How does a small helical protein hold on to a surface where greasy side chains sit among acidic ones? Covering the hydrophobic groups is favorable, but a carboxylate stripped of water needs a polar partner in return. This is the problem posed by a site made largely of strands and loops on the probable glycine cleavage system H protein of Korarchaeum cryptofilum.

The target: MEVPGDRFYTKTHEWVKISENRAIIGITSYAIEQLGDITFLEVKPKGTLIKKGEVLGVVESSKTTEKIYAPVSGEIVEINRDCGVVEEGSSEVPIGLEKIVEDPYEEGWIVVLEVKGDLSSELRDLMSSEDYLKHLKEGH

The starting design, an 88-residue minibinder: SEEEREEAEAVVAFKRQLYKTINAFLIVMRKLRKPGLGEKRRRELLREKEELKEELRKLRKWLEEHRSWFPEADYEKQLAVIEMLLRQ

Modelled complex:
């Protein structure tokens, strides 16, 4: 199982890749393995201020519905509509979610946050790829 | 009211079934395009494709019968996607 080393991870299987004051967020290949095929993925609207640990979205599969938690605090500034991610309250039909299943780390990002606060404080409790792999081997 | 609650629940259920059907259809279409597909597997996928098209026709009928339950933009986008997939 590939776990890229250029980003940070949560215990709830989100990843965050930092680029300046922007945080690109997605879900891990492990999360996808547990979910199976994704049929719906909804996030808070663009412009929403989200705090670390708050629910930023919901992902549904044929097996289950799971919450997506924010790894860091910030404002939602981009949403991956090309991969079928939809906003709460929108009229959009989700098309492209299979791309997230096939490529969760590059094409399959979900949202981008603009981080407003202290970045190193936001990242303090997040796992490296090595720590995340250890977490998975220990049974989550 | 009770009617409004029941209507809202039916709209949610319709959307969930529609999205499941769309996703399943797109996955079948991707599998049919893979090189090296055996004849038996191809027949199974084509059968599954036809079953999903029948589900899409049922969803289209229900959507058209309940048009007033949806915001116009929702209705138009949902119907357009169903029609696009039925042409595949």
């Amino acid at each position: 199982m590939e776990v890229p080393g250029d980003r940070f991870y949560t215990k709830t299987h989100e990843w965050v890749k930092i680029s300046e004051n922007r945080a690109i967020i997605g879900i891990t290949s492990y999360a996808i393995e547990q979910l199976g095929d994704i049929t719906f993925l909804e996030v808070k609207p663009k412009g929403t201020l989200i705090k670390k640990g708050e629910v930023l979205g919901v992902v549904e599969s044929s097996k289950t519905t799971e919450k997506i938690y924010a790894p860091v605090s910030g404002e939602i500034v981009e949403i991956n509509r090309d991969c079928g991610v939809v906003e709460e309250g929108s009229s959009e039909v989700p098309i492209g979610l299979e791309k997230i299943v096939e490529d969760p780390y590059e094409e399959g990002w979900i949202v981008v946050l603009e981080v407003k606060g202290d970045l190193s404080s936001e990242l303090r409790d997040l796992m490296s790829s090595e720590d995340y792999l250890k977490h998975l081997k220990e049974g989550h | 009211s009770e009617e409004e609650r029941e209507e809202a629940e039916a709209v949610v259920a319709f959307k969930r079934q529609l999205y499941k059907t769309i996703n399943a259809f797109l996955i079948v279409m991707r599998k049919l395009r893979k090189p090296g597909l055996g004849e038996k597997r191809r027949r199974e996928l084509l059968r599954e494709k036809e079953e999903l098209k029948e589900e899409l026709r049922k969803l289209r009928k229900w959507l058209e019968e309940h048009r007033s339950w949806f915001p116009e933009a929702d209705y138009e986008k949902q119907l357009a996607v169903i029609e696009m997939l039925l042409r595949q």

Every structure and effect on binding here comes from computation, not experiment. Residues belong to the binder unless marked as the target's.

Initially, helix 1 lays Tyr19 against target Phe40, Val93 and Pro94, while Arg16 and Arg30 pair with target Glu60 and Glu102. Helix 3 meets the target loop around Ser91.

The first variant has arginine in place of Tyr19 and Val81, and proline in place of Asp74: a large predicted regression from the start. No reliable bound structure emerges. All three original residues touch that target loop, so trading packing groups for charges and removing Asp74's hydrogen bond to target Ser91 may each hurt.

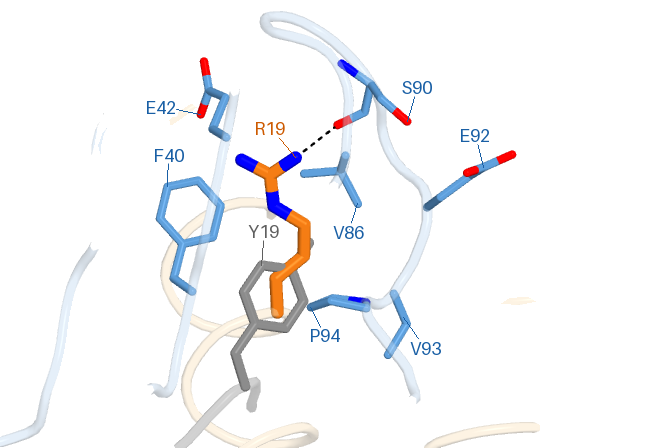
Arginine in place of Tyr19 near target Phe40 and Val93, with the old side chain gray, the new orange and target residues blue. Each close-up shows one of several predicted models, with close polar atoms joined by dashes; only those that persist from model to model count as bonds in the text.

For predicted binding, phenylalanine in place of Tyr19, glutamate in place of Leu46 and glutamine in place of Lys77 are together detrimental. Position 19 loses only a hydroxyl, Leu46 has no lasting contact to lose, and Lys77 originally rests against target Ser91. The new placement is uncertain, leaving the cause open.

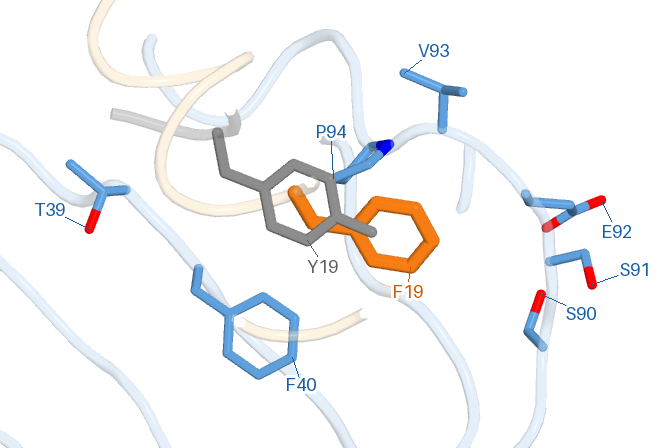
Phenylalanine in place of Tyr19, near target Phe40, Val93 and Pro94.

With glutamine in place of Tyr19, tyrosine in place of Leu26 and leucine in place of Ile27, the modelled binder falls far short of the start. It finds no convincing position. Polar glutamine may cover target Phe40 poorly, though Ile27's contact with target Asp37 is also at stake.

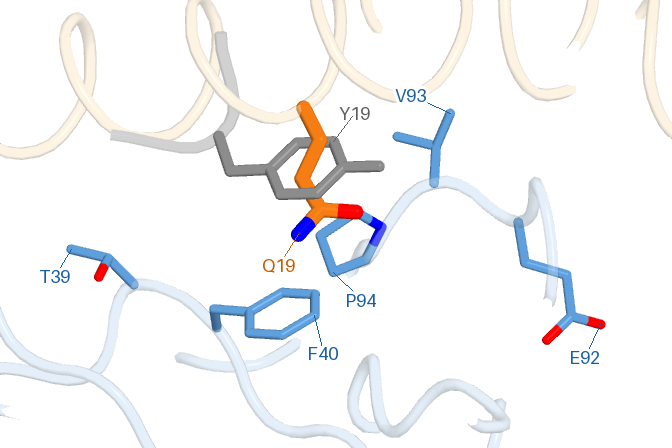
Glutamine in place of Tyr19, near target Phe40 and Pro94.

One would expect phenylalanine in place of both Tyr19 and Gln78, with tryptophan in place of Leu26, to bind far more tightly than the start. The binder shifts. Phe19 keeps tyrosine's partners and adds target Ser91 and Glu92. On helix 3, Phe78 presses against target Ser91 and Val93, where glutamine only grazed the valine. Trp26 makes no lasting contact. Lys15 gains hydrogen bonds to target Ser91 and the Gly89 backbone, while Arg30 leaves target Glu102.

Fuller coverage of the loop plausibly helps, but Phe19 also appeared in a weaker variant and cannot take sole credit. All three substitutions carry forward.

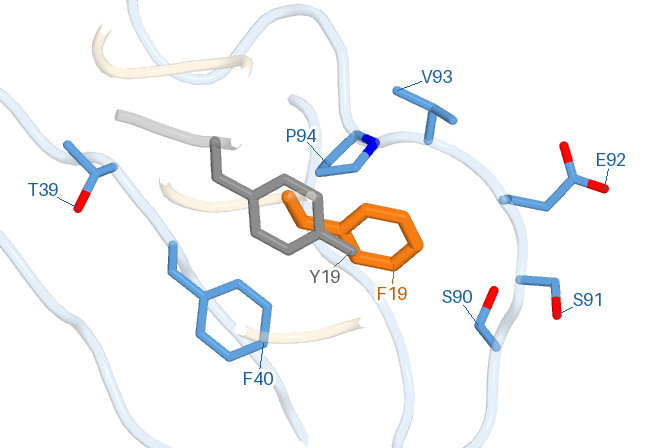
Phenylalanine in place of Tyr19, near target Phe40, Ser91 and Glu92.

The form with alanine in place of Lys20, valine in place of Ile27 and leucine in place of Arg30 is predicted to grip far less tightly than the best design so far. The salt bridges that Lys20 and Arg30 had formed with target Glu60 and Glu98 vanish, as does position 27's contact with target Asp37. Leu30 reaches target Glu102, but the binder moves and loses Lys15's hydrogen bonds. These nonpolar replacements probably serve the acids poorly.

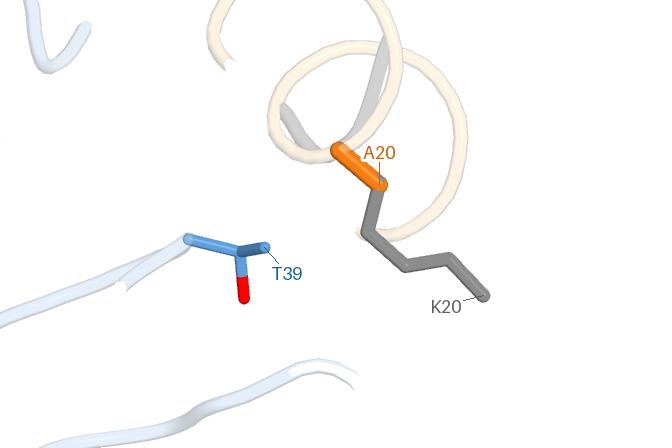
Alanine in place of Lys20 near target Thr39, with the old binder overlaid on the new pose.

Valine in place of Lys20, lysine in place of Glu64 and glycine in place of Arg87 move predicted binding upward. Val20 lies against target Thr39 and Phe40, giving up lysine's salt bridge to target Glu60. Arg16 takes over that acid, leaving target Glu42. Compact packing with the charge still paired may explain the gain, although positions 64 and 87 could contribute from outside the interface. This becomes the best design so far.

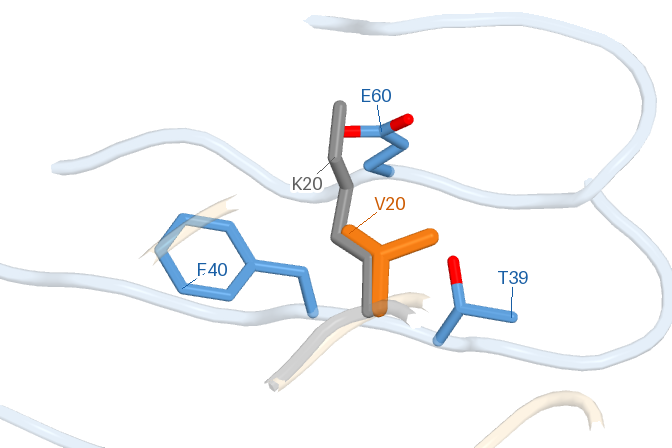
Valine in place of Lys20, near target Thr39, Phe40 and Glu60.

Next come glycine in place of Lys40, alanine in place of Glu54 and tyrosine in place of Trp69: essentially no predicted change. These helix 2 positions have no persistent target contact before or after. Arg30 gains a salt bridge to target Glu102 without evident benefit, and the substitutions are dropped.

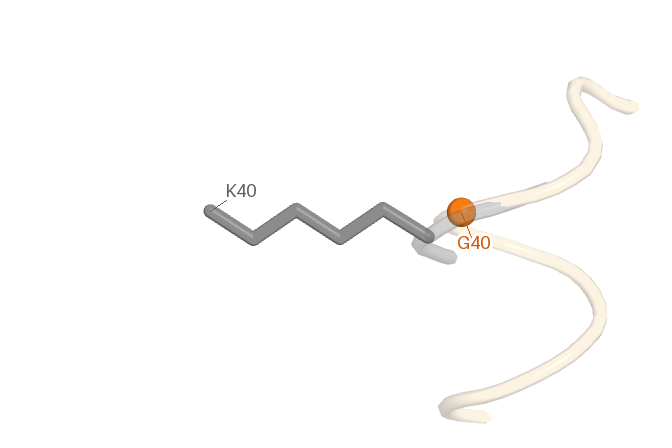
Glycine in place of Lys40, with no target residue nearby.

For computed binding, leucine in place of Arg16, tyrosine in place of Ile27 and glutamine in place of Phe78 are strongly detrimental. The complex is too uncertain to read, but leucine cannot form a salt bridge with target Glu60, and glutamine removes the ring covering target Ser91 and Val93.

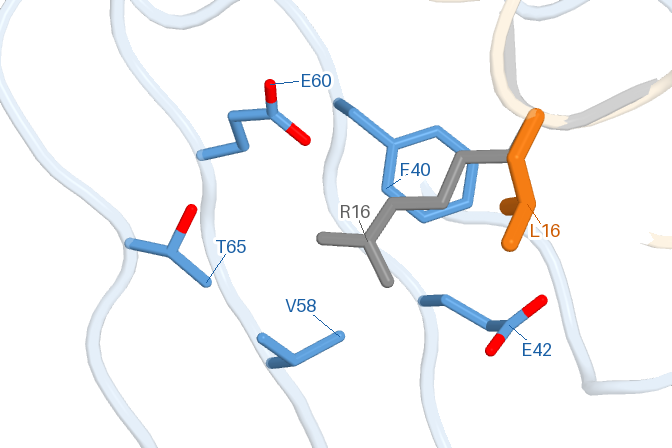
Leucine in place of Arg16, overlaid on the earlier pose near target Phe40 and Glu60.

Given leucine in place of Val20, serine in place of Ala24 and asparagine in place of Arg30, the modelled binder greatly underperforms the best design so far. Its placement is unresolved. Leucine may crowd target Thr39 and Phe40, and asparagine may be too short to reach target Glu98.

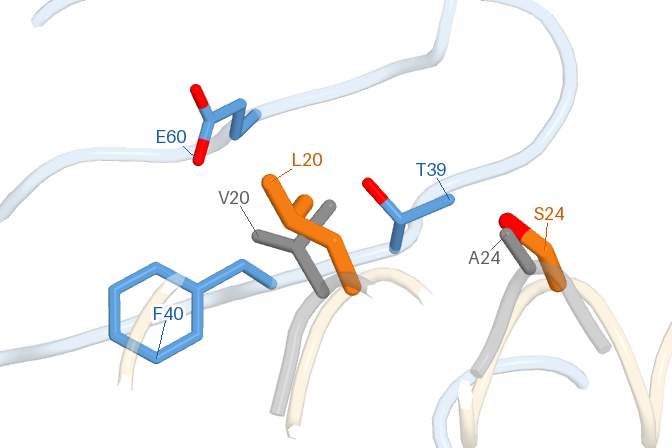
Leucine in place of Val20 and serine in place of Ala24, near target Thr39 and Phe40.

Isoleucine in place of Arg16, tyrosine in place of Val20 and histidine in place of Arg30 would be expected to weaken binding greatly. No trustworthy arrangement appears. Losing the arginines beside target Glu60 and Glu98 is one possible cause, and bulk at position 20 another.

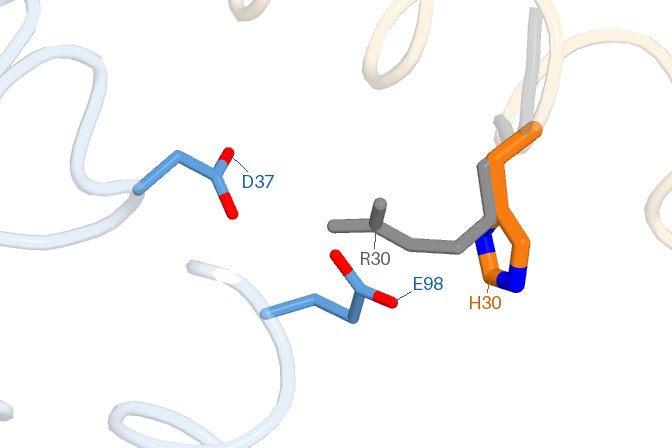
Histidine in place of Arg30, overlaid on the earlier pose near target Asp37 and Glu98.

A binder with tyrosine in place of Lys15, histidine in place of Arg30 and asparagine in place of Lys31 has a much looser predicted grip. Its contacts cannot be assigned, but it lacks the amines that bonded to the target loop and paired with target Asp37, which suggests those anchors matter.

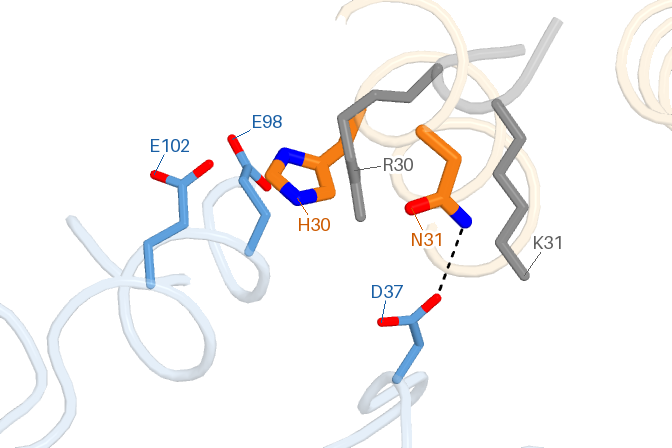
Histidine in place of Arg30 and asparagine in place of Lys31, near target Asp37 and Glu98.

Threonine in place of both Lys15 and Phe78, with tyrosine in place of Val20, sends predicted binding sharply downward. Without a dependable structure, one can only infer that short threonines miss target Ser91 or that tyrosine overfills valine's space.

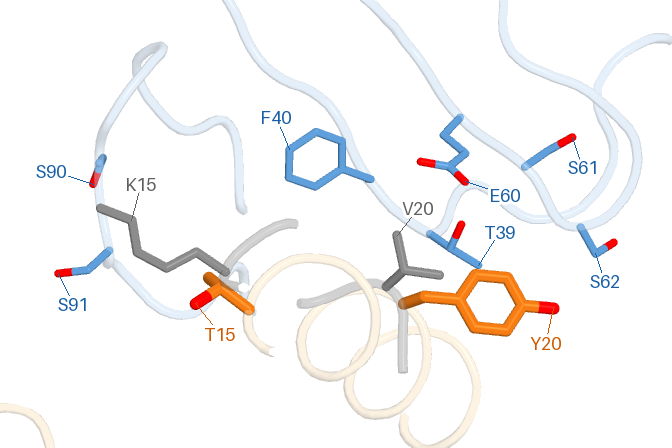
Tyrosine in place of Val20 and threonine in place of Lys15, near target Phe40 and Ser91.

Another variant puts tyrosine in place of Phe19, lysine in place of Val20 and glutamine in place of Lys77: a large predicted step back. It returns polar groups to the positions covering target Phe40 and replaces a hydrogen-bond donor to the target's Ser91 backbone. Where it would sit is unclear.

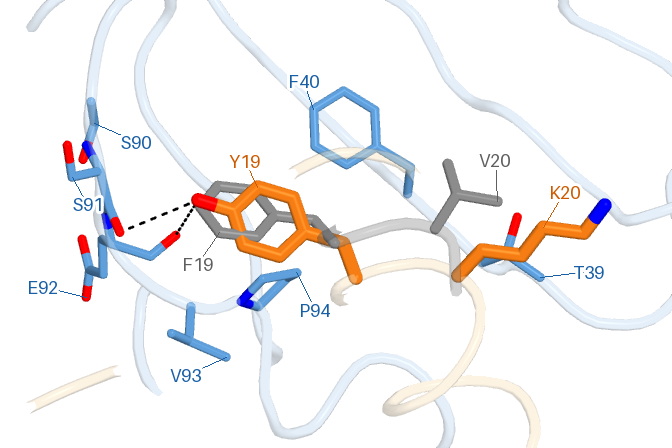
Tyrosine in place of Phe19 and lysine in place of Val20, near target Thr39, Phe40 and Val93.

For modelled binding, lysine in place of Phe19, tyrosine in place of Val20 and arginine in place of Lys31 are very harmful. No credible complex forms. Arginine preserves the charge facing target Asp37, so suspicion falls on the new charge and bulk beside target Phe40.

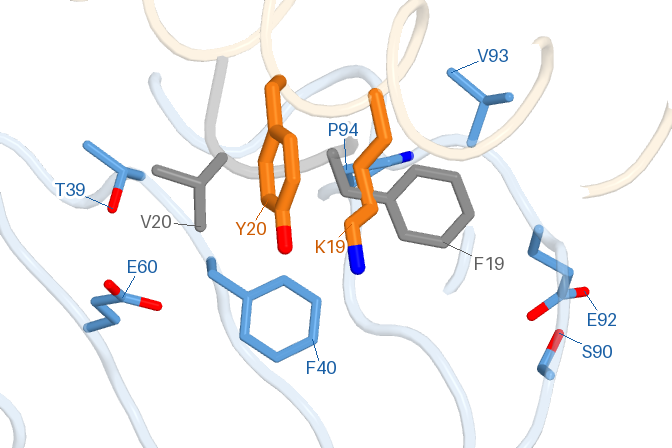
Lysine in place of Phe19 and tyrosine in place of Val20, near target Phe40 and Pro94.

With lysine in place of Val20, arginine in place of Lys31 and glutamine in place of Lys77, the binder is predicted to underperform the best design so far. Arg31 keeps the bridge to target Asp37, and Gln77 the hydrogen bond to the target's Ser91 backbone. Lys20 reclaims target Glu60, and Arg16 returns to target Glu42. This reversal supports valine at position 20, without isolating it. The loss is milder than when Lys20 and Gln77 came with Tyr19, hinting that phenylalanine suits position 19 better here.

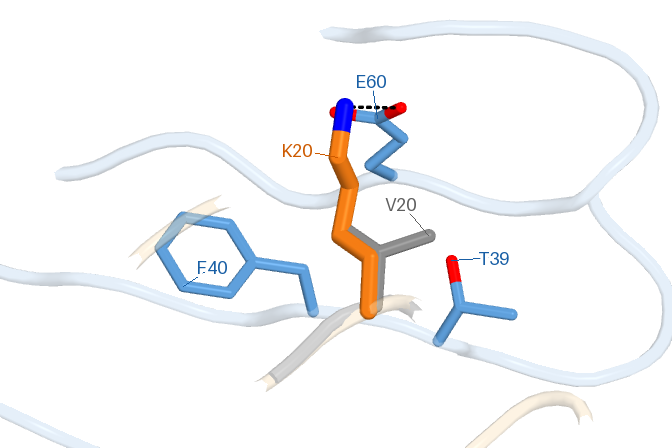
Lysine in place of Val20, near target Phe40 and Glu60.

One would expect far weaker binding with asparagine in place of Arg16, tryptophan in place of Phe19 and lysine in place of Ile27. The geometry is unsettled. Asparagine lacks the charge to pair with target Glu60, and tryptophan may be too large for the patch around target Phe40.

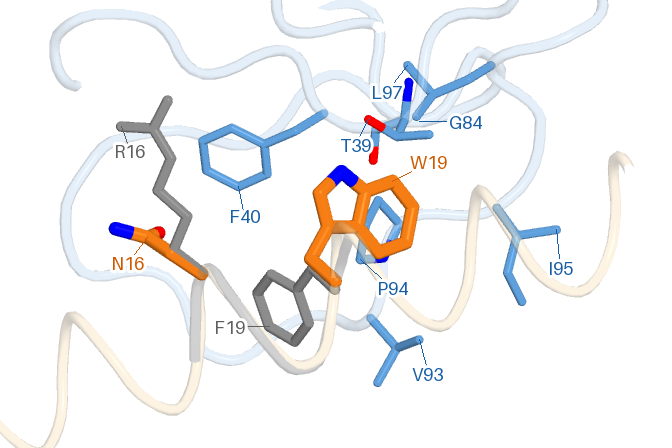
Tryptophan in place of Phe19 and asparagine in place of Arg16, overlaid on the earlier pose near target Phe40 and Pro94.

The form with tyrosine in place of Phe14, phenylalanine in place of Leu56 and glutamate in place of Met84 is predicted to grip more tightly. None of these positions, one on each helix, holds a target contact before or after. Yet Lys15 now nestles against target Ser91, and Trp26 against target Ile95. The helices may settle differently, though the contacts do not show why. These substitutions are kept, giving the best design overall, with predicted binding far better than the start's.

The final design: SEEEREEAEAVVAYKRQLFVTINAFWIVMRKLRKPGLGEKRRRELLREKEELKEEFRKLRKWLKEHRSWFPEADYEKFLAVIEELLGQ

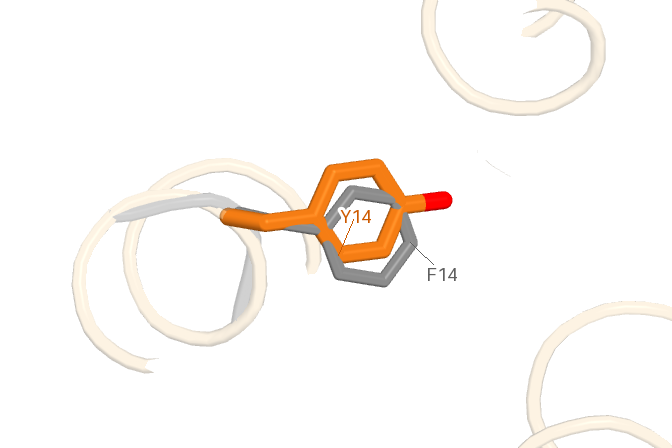
Tyrosine in place of Phe14, with no target residue nearby.



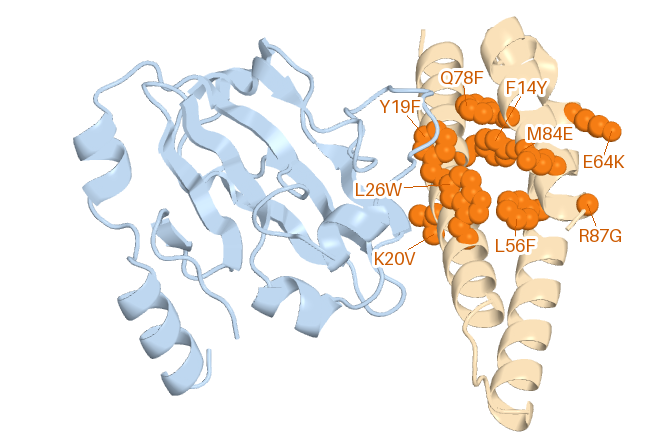
The final complex, target pale blue and binder pale orange, with side chains that differ from the start as orange spheres.

The predictions favor a closely fitted hydrophobic center on helix 1: phenylalanine at 19 over target Phe40, Val93 and Pro94, with compact valine at 20. Ile22, Asn23, Trp26 and Ile27 extend that surface, and helix 3 adds an aromatic ring at 78 against target Ser91.

Around the center, they favor long, positive side chains at 16, 30 and 31 for target Glu60, Glu98 and Asp37, and hydrogen-bonding groups at 15, 74 and 77 for the target loop. Because substitutions came in groups, the cautions are inferences: avoid charged, strongly polar or oversized residues at 19, bulk at 20, loss of the ring at 78, and removal of the basic residues along the rim.